The starting design is an antibody Fv modelled against an RNA-binding S4 domain-containing protein from an Acholeplasmataceae bacterium.

Target: MKTTINIDTAYIKLGQFLKYARITDDGAAAKRFLAENPVLVDGVPESRRGRKLYPGMEITVADGVYVIGKS

Starting design: VH: QVQLVQSGAEVKKPGASVKVSCRASGYTSSSKSISWVRQAPGQGLEWMGWISMYDGDRDYSQKLQGRVTMTTDTSTNTVYMELRTLQSDDTAVYYCARTVYYLDSSGNYEYRIVWGQGTTVTVSS VL: DVVMTQSPLSLPVTLGQPASISCRSSQSLRKGNMRDLLNWFQQGPGQSPRRLIYKASNRASGVPDRFSGSGSGTDFTLKISRVEAEDVGVYYCMQNLQLPLTFGGGTKVEIK

Backbone model:
Amino acid sequence: MKTTINIDTAYIKLGQFLKYARITDDGAAAKRFLAENPVLVDGVPESRRGRKLYPGMEITVADGVYVIGKS
Amino acid sequence: QVQLVQSGAEVKKPGASVKVSCRASGYTSSSKSISWVRQAPGQGLEWMGWISMYDGDRDYSQKLQGRVTMTTDTSTNTVYMELRTLQSDDTAVYYCARTVYYLDSSGNYEYRIVWGQGTTVTVSS
Amino acid sequence: DVVMTQSPLSLPVTLGQPASISCRSSQSLRKGNMRDLLNWFQQGPGQSPRRLIYKASNRASGVPDRFSGSGSGTDFTLKISRVEAEDVGVYYCMQNLQLPLTFGGGTKVEIK
């Protein structure tokens, strides 16, 4: 399933994205999730919750595909 | 129609440095992460690292840590890879690559990896 | 690092016949919620690589349907149902589960 997550800022951090996409409940859960689960940003593995995600980027996580869009 | 155009071939002596450029042209709204991969003659592919064109965020393979530097010039949509303290086993074709979103006729996103044409770096005494 | 092992290293084939290439990883390419982060590339003579398969079995857009990928965990296979002249070249598997990204040693497909 491919889901667009629209943001109205220049970027969203990966940890915030996980919360907004309802993959995790909070920041502590995002940290644990990234320690235990791979996430791909444009096909490249990423484990840092502070990674900046810009409009047009594709995030692969939990067998889902997410695209960062702009409001 | 994103294209990645790399700088020309280089011949270097051991101990020198090389800086290869990779310019993205055409379509600029897609993925902004650029990976570098090299291939020694008759050998396989080796990932060197990646860099973001938005903010210069980056990660290098541990094998090359300390010898490689990747930088960006956002005004020209160009990424640079510099490899220092060259030795003969650094002789290789160096590629840049990125993921490009492709919108099919049904409006679905599909993904391709676009590779640069490669830059041959020869290190010989 | 995840070590990727391909076999065979050389694969001479007759035009129109099937070909099969194996790739094995030193650790499972599924972790947590992600499955089978394994890619296949083809590199023609003097050319840049191109992506054929992602996530073990998904054919990239524009790749002919004679190419198929299968397998899971640590054992993966690329098949070409009927080899054509344009299929010559070196085939690589690659994992993108974790950094560094690592490739198999390659399988050279050539027409005999």

Residues are numbered sequentially along each chain. In CDR-H2, VH D57 forms salt bridges with target R48 and R51, VH W50 lies against target V44 and R51, and VH D55 hydrogen bonds to target Y54. CDR-L1 and CDR-L3 cover target P38, L40 and P45. All structures and binding effects here are computed from modelled interfaces, not measured.

## Mutant 1

Following VL L99Q+L101I, the binder is predicted to bind far less tightly. Both CDR-L3 leucines rest on target P45, with L99 also reaching target V44, but the mutant cannot be placed reliably. Polar glutamine and β-branched isoleucine could each disturb this nonpolar fit.

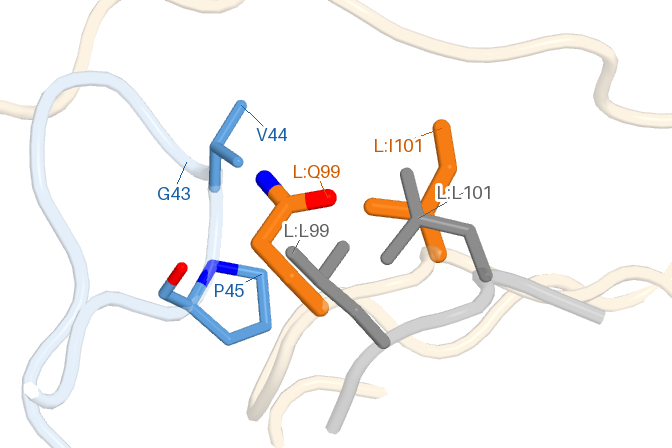
VL L99Q+L101I overlaid on the earlier pose near target G43, V44 and P45, with old side chains gray, new ones orange and target residues blue. In every panel, a dashed line is a polar contact in that particular model; a bond that most other predictions lack is treated as absent in the text.

## Mutant 2

As for VL Q98K, the binder is expected to bind about as well as before. Either side chain only grazes target P45. Elsewhere, VH S33 gains a hydrogen bond to target D42 and VL K55 a salt bridge to target D63, without evident benefit.

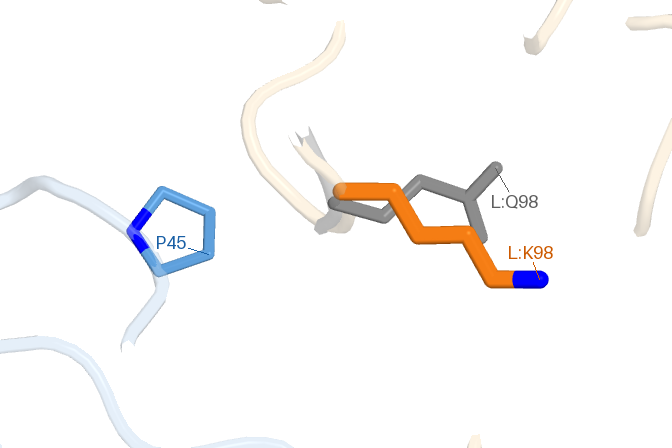
VL Q98K beside target P45.

## Mutant 3

When VL G32L is introduced, the modelled complex is about as tight. Leucine leans on target E36 and N37, which glycine hardly reaches, but VH T99 loses its hydrogen bond to the target D42 backbone. The effects may cancel.

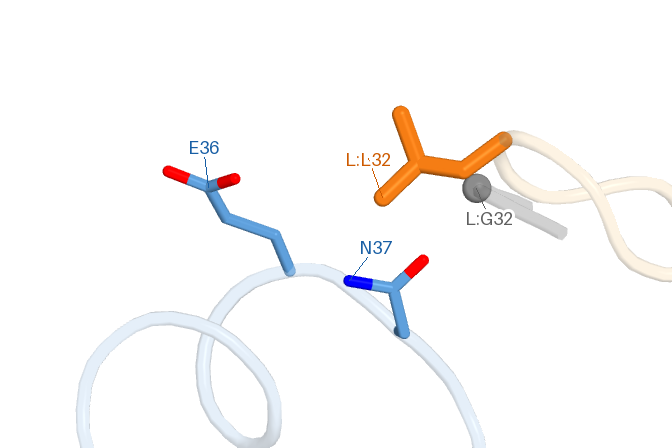
VL G32L beside target E36 and N37.

## Mutant 4

Introducing VL R35T raises predicted affinity, and this mutant becomes the current lead. Arginine merely brushes target D63 despite their opposite charges, whereas the shorter threonine hydrogen bonds to it through both backbone and side chain. The gains of mutant 2 recur and the VH T99 bond is lost. Since those gains did not help before, threonine's direct bonds are the likelier cause.

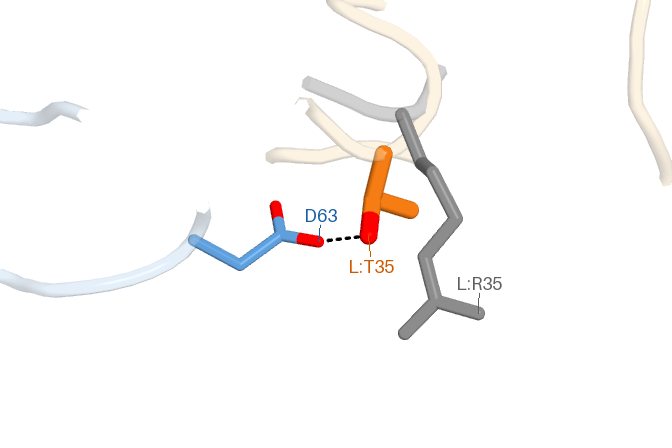
VL R35T beside target D63.

## Mutant 5

Predicted affinity after VH T99K+VL K31F stands far below that of the current lead. VH T99 skims target D42 and VL K31 lies along target P38, but the mutant has no dependable pose. Either bulkier residue might crowd the interface.

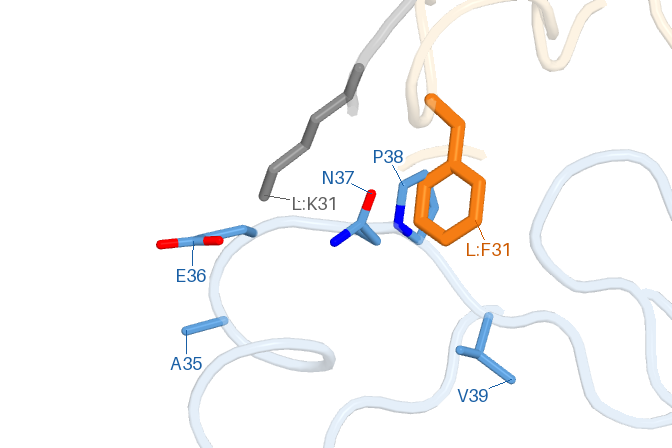
VL K31F overlaid on the earlier pose near target E36, N37 and P38.

## Mutant 6

With VL N33L in place, the binder is predicted to underperform the current lead. Asparagine contacts target A62 and hydrogen bonds through its backbone to target N37. The mutant adopts a different pose, with leucine against target I23, so the loss may reflect the whole rearrangement.

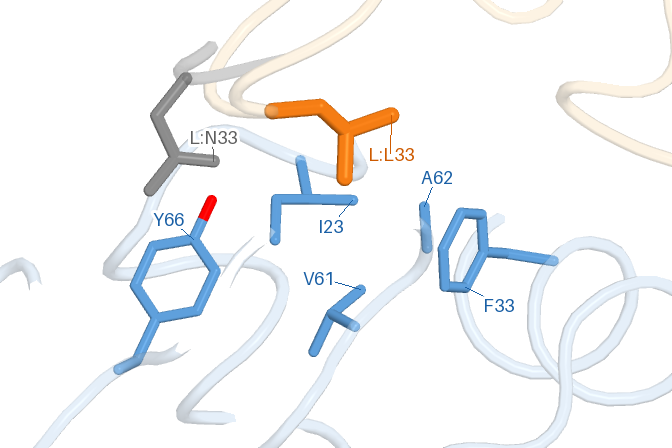
VL N33L near target I23, F33 and A62, with the old binder overlaid on the new pose.

## Mutant 7

Following VL L37N+L97V, the binder is expected to bind less tightly. VL L37 covers target P38 and L40, and VL L97 also meets P38. Asparagine only skims L40, and valine scarcely reaches P38 or target P45. This patch seems to need long nonpolar side chains, though the changes cannot be separated.

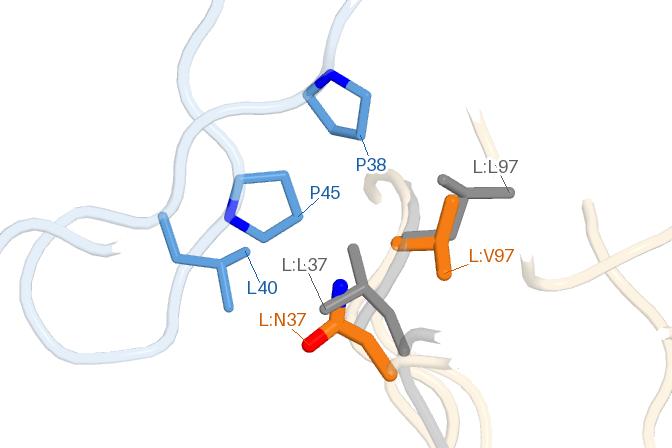
VL L37N+L97V beside target P38, L40 and P45.

## Mutant 8

As for VL K31E, the binder ends up binding far worse in the prediction. Lysine lies against target P38, while the glutamate mutant cannot be positioned with confidence. Repulsion from nearby target E36 is a plausible reason.

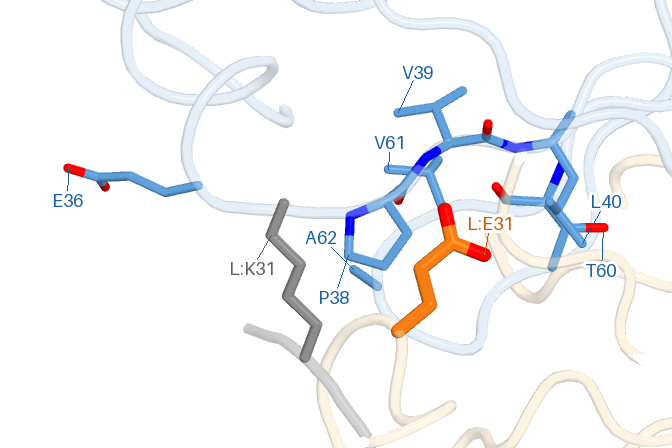
VL K31E overlaid on the earlier pose near target E36 and P38.

## Mutant 9

When VH D55S is introduced, the computed complex is weaker. Serine still touches target Y54 but loses aspartate's hydrogen bond to it. The pose shifts, parting VH S31 from target D42 and VH Y54 from target P55 and M57. The carboxylate may help hold these loops in register.

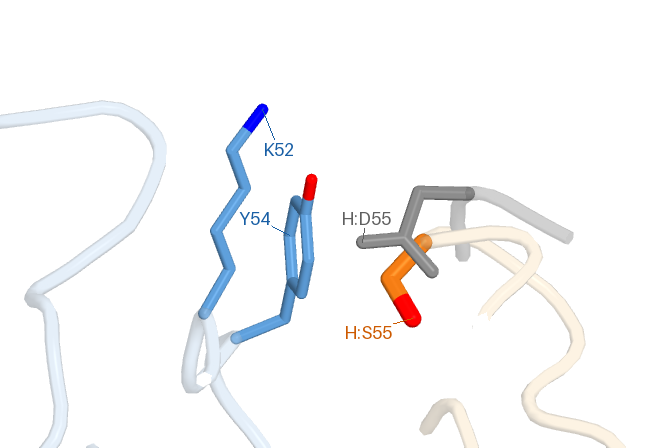
VH D55S beside target K52 and Y54.

## Mutant 10

Introducing VH S33T+Y101T raises predicted affinity, so both changes join VL R35T in the current lead. VH T33 keeps serine's hydrogen bond and close contact with target D42. VH T101 gives up tyrosine's contact with target V67 and just grazes target G56, while VH T99 settles against D42. A snugger fit around D42 may explain the gain, but neither change can be credited alone.

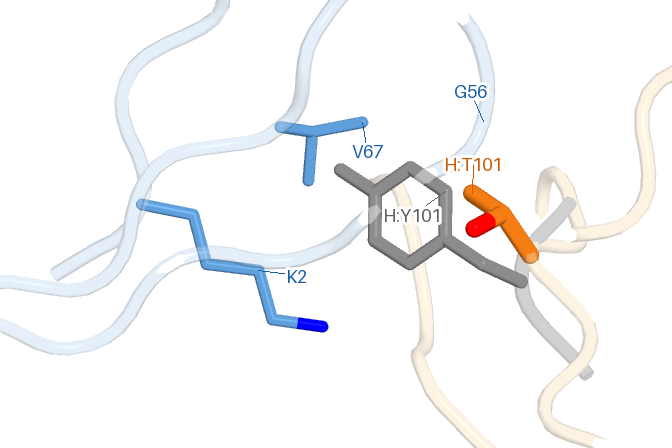
VH Y101T near target K2, G56 and V67.

## Mutant 11

Modelled affinity after VH D55V falls below that of the current lead. Valine touches target Y54 but cannot hydrogen bond to it. The pose shifts again, and VH D57 loses its salt bridge to target R48. New contacts, including a hydrogen bond from VH T101 to target E58, apparently fail to compensate.

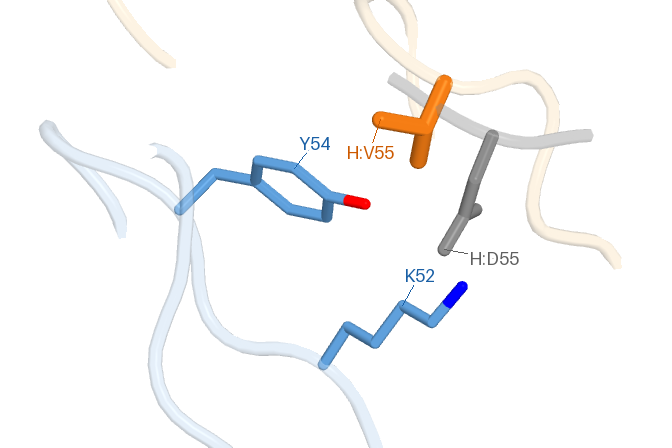
VH D55V beside target K52 and Y54.

## Mutant 12

With VL N96D in place, the binder is predicted to underperform the current lead badly. Asparagine sits against target L40 and hydrogen bonds to the target G43 backbone, but aspartate yields no trustworthy pose. Their shapes are nearly identical, which points to the added charge or the lost amide donor.

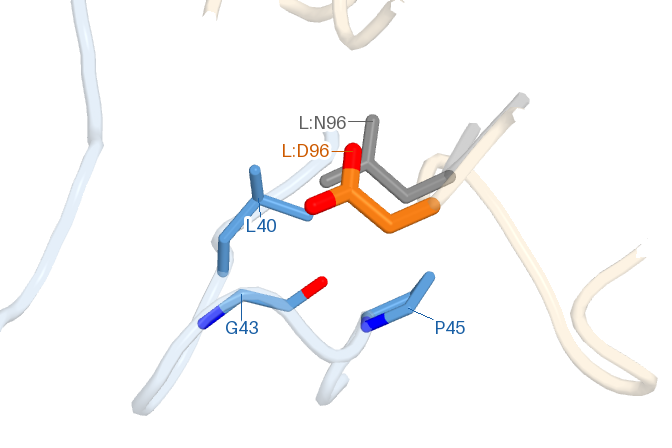
VL N96D overlaid on the earlier pose near target L40, G43 and P45.

## Mutant 13

Following VH S31Y+VL N96K, predicted binding is far weaker. Tyrosine loses serine's hydrogen bond to target D42 and finds no lasting partner, and VH T99 also leaves D42. Lysine keeps the bond to the target G43 backbone, but both it and VL L37 lose target L40. Either disruption could matter, despite new CDR-H3 contacts with target K2 and E58.

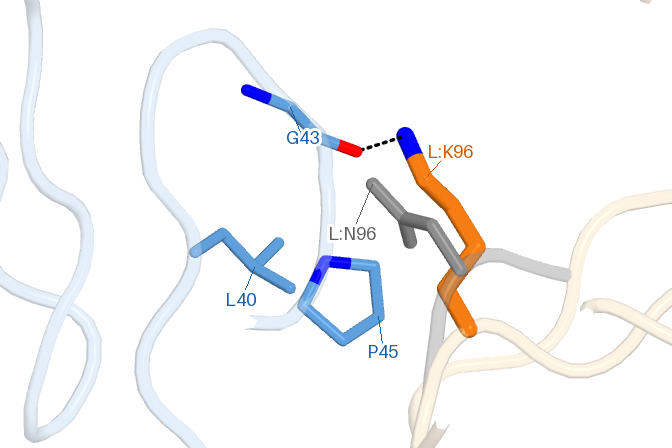
VL N96K beside target L40, G43 and P45.

## Mutant 14

As for VL N96L, expected binding is about as good as before. Leucine keeps the contact with target L40 without the bond to target G43. VL L99 gains target V44 while VL L97 loses target P38. The hydrogen bond thus looks dispensable, making charge the likelier problem with aspartate.

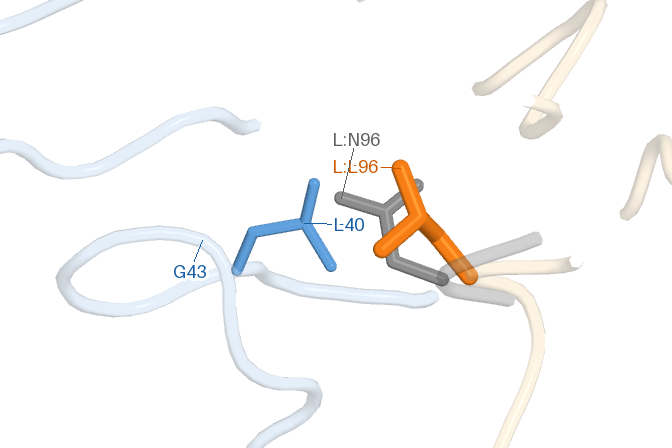
VL N96L beside target L40 and G43.

## Mutant 15

When VL N33A is introduced, the modelled complex is about as tight. Alanine preserves the backbone bond to target N37 and the contact with target A62, so the side-chain amide seems unnecessary. VH Y111 gains target K2 and V67, while VH T99 slips off target D42.

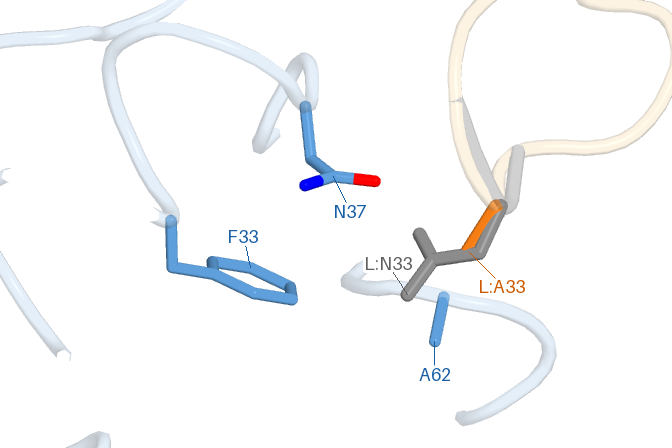
VL N33A beside target F33, N37 and A62.

## Mutant 16

Introducing VH T33E+D55F sharply lowers predicted affinity, and no reliable pose emerges. Glutamate would put a negative charge where threonine hydrogen bonds to acidic target D42, and phenylalanine cannot supply aspartate's bond to target Y54. Both could contribute.

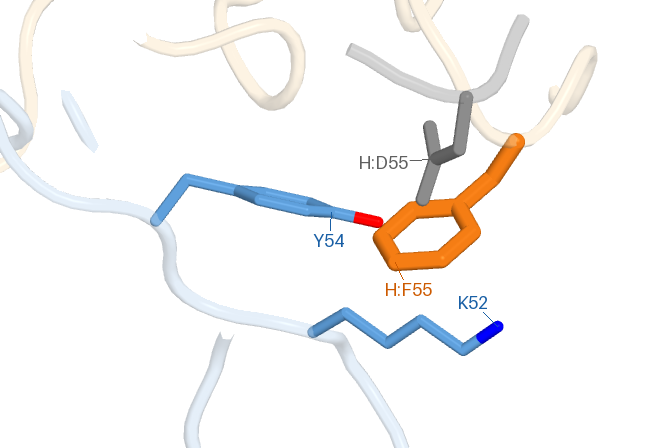
VH D55F overlaid on the earlier pose near target K52 and Y54.

## Mutant 17

Predicted affinity after VL N33L stands above that of the current lead, and the change is carried forward. Unlike in mutant 6, leucine retains the backbone bond to target N37 and the contact with target A62. Unchanged contacts do not explain the gain, though leucine may bury more nonpolar surface. The background now includes VH S33T+Y101T, which may help hold the pose.

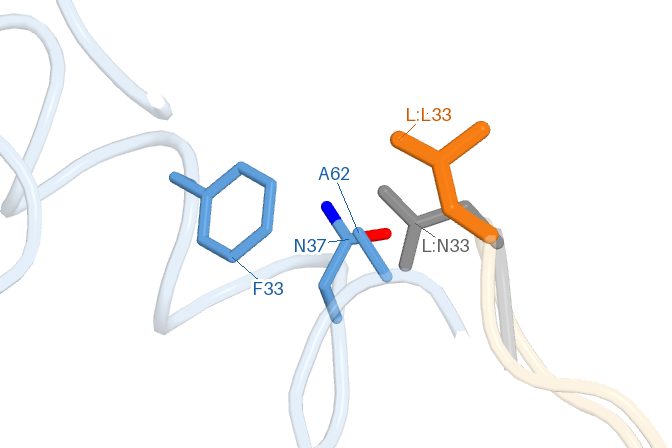
VL N33L beside target F33, N37 and A62.

## Mutant 18

With VL M34D in place, the binder is expected to underperform the current lead. Methionine spans target P38, T60 and V61, whereas aspartate makes no stable contact. VL L33 and T35 also lose their backbone bonds to target N37 and D63, suggesting that methionine anchors CDR-L1 on this largely nonpolar surface.

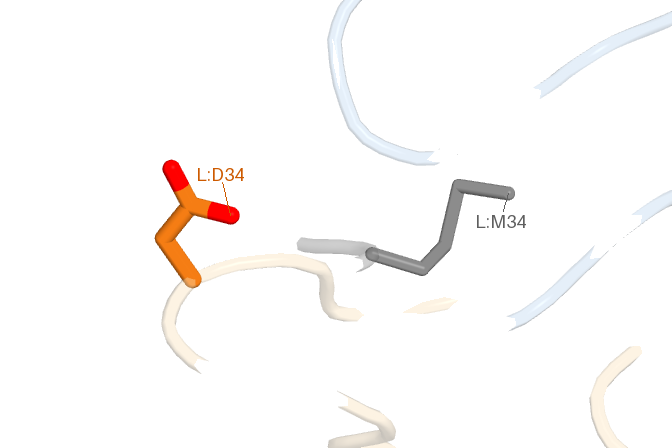
VL M34D with the old binder overlaid on the new pose and no target residue near enough to draw.

## What the target wants

The best design overall is mutant 17, carrying VH S33T+Y101T and VL N33L+R35T. It is predicted to bind far better than the start, with moderate confidence in the modelled interface.

Final design: VH: QVQLVQSGAEVKKPGASVKVSCRASGYTSSSKTISWVRQAPGQGLEWMGWISMYDGDRDYSQKLQGRVTMTTDTSTNTVYMELRTLQSDDTAVYYCARTVTYLDSSGNYEYRIVWGQGTTVTVSS VL: DVVMTQSPLSLPVTLGQPASISCRSSQSLRKGLMTDLLNWFQQGPGQSPRRLIYKASNRASGVPDRFSGSGSGTDFTLKISRVEAEDVGVYYCMQNLQLPLTFGGGTKVEIK

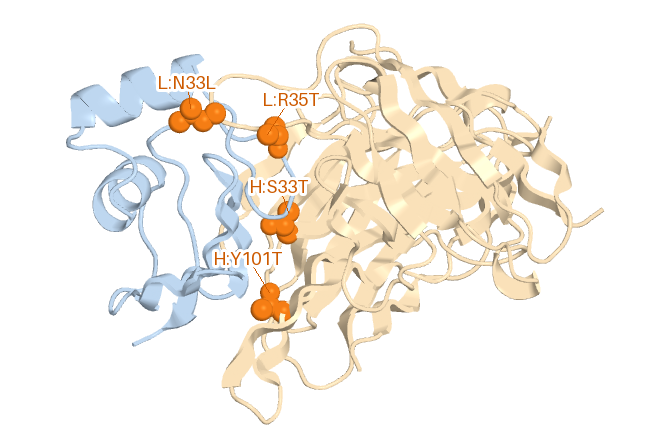
The final complex, with the target pale blue, the binder pale orange and the side chains that differ from the start as orange spheres.

The predictions favor nonpolar cover for target P38, L40 and P45, supplied by VL M34 and the leucines at VL 37, 97, 99 and 101, though the leucines were only changed in pairs. Lysine suits VL 31. Asparagine or leucine serves at VL 96, and leucine helps at VL 33 only in the later background.

At target D42 and D63, the predictions favor small hydroxyl side chains: VH S31, VH T33 and VL T35. They also favor keeping VH D55 bonded to target Y54. VH W50, VH D57 and VL K55 were never varied, but meet target V44 and R51, R48 and R51, and D63, respectively.

The changes to avoid, by these predictions, are acidic residues at VL 31, 34 or 96 and loss of the VH D55 carboxylate. Bulk or charge facing target D42 is also suspect, although that evidence comes only from paired changes.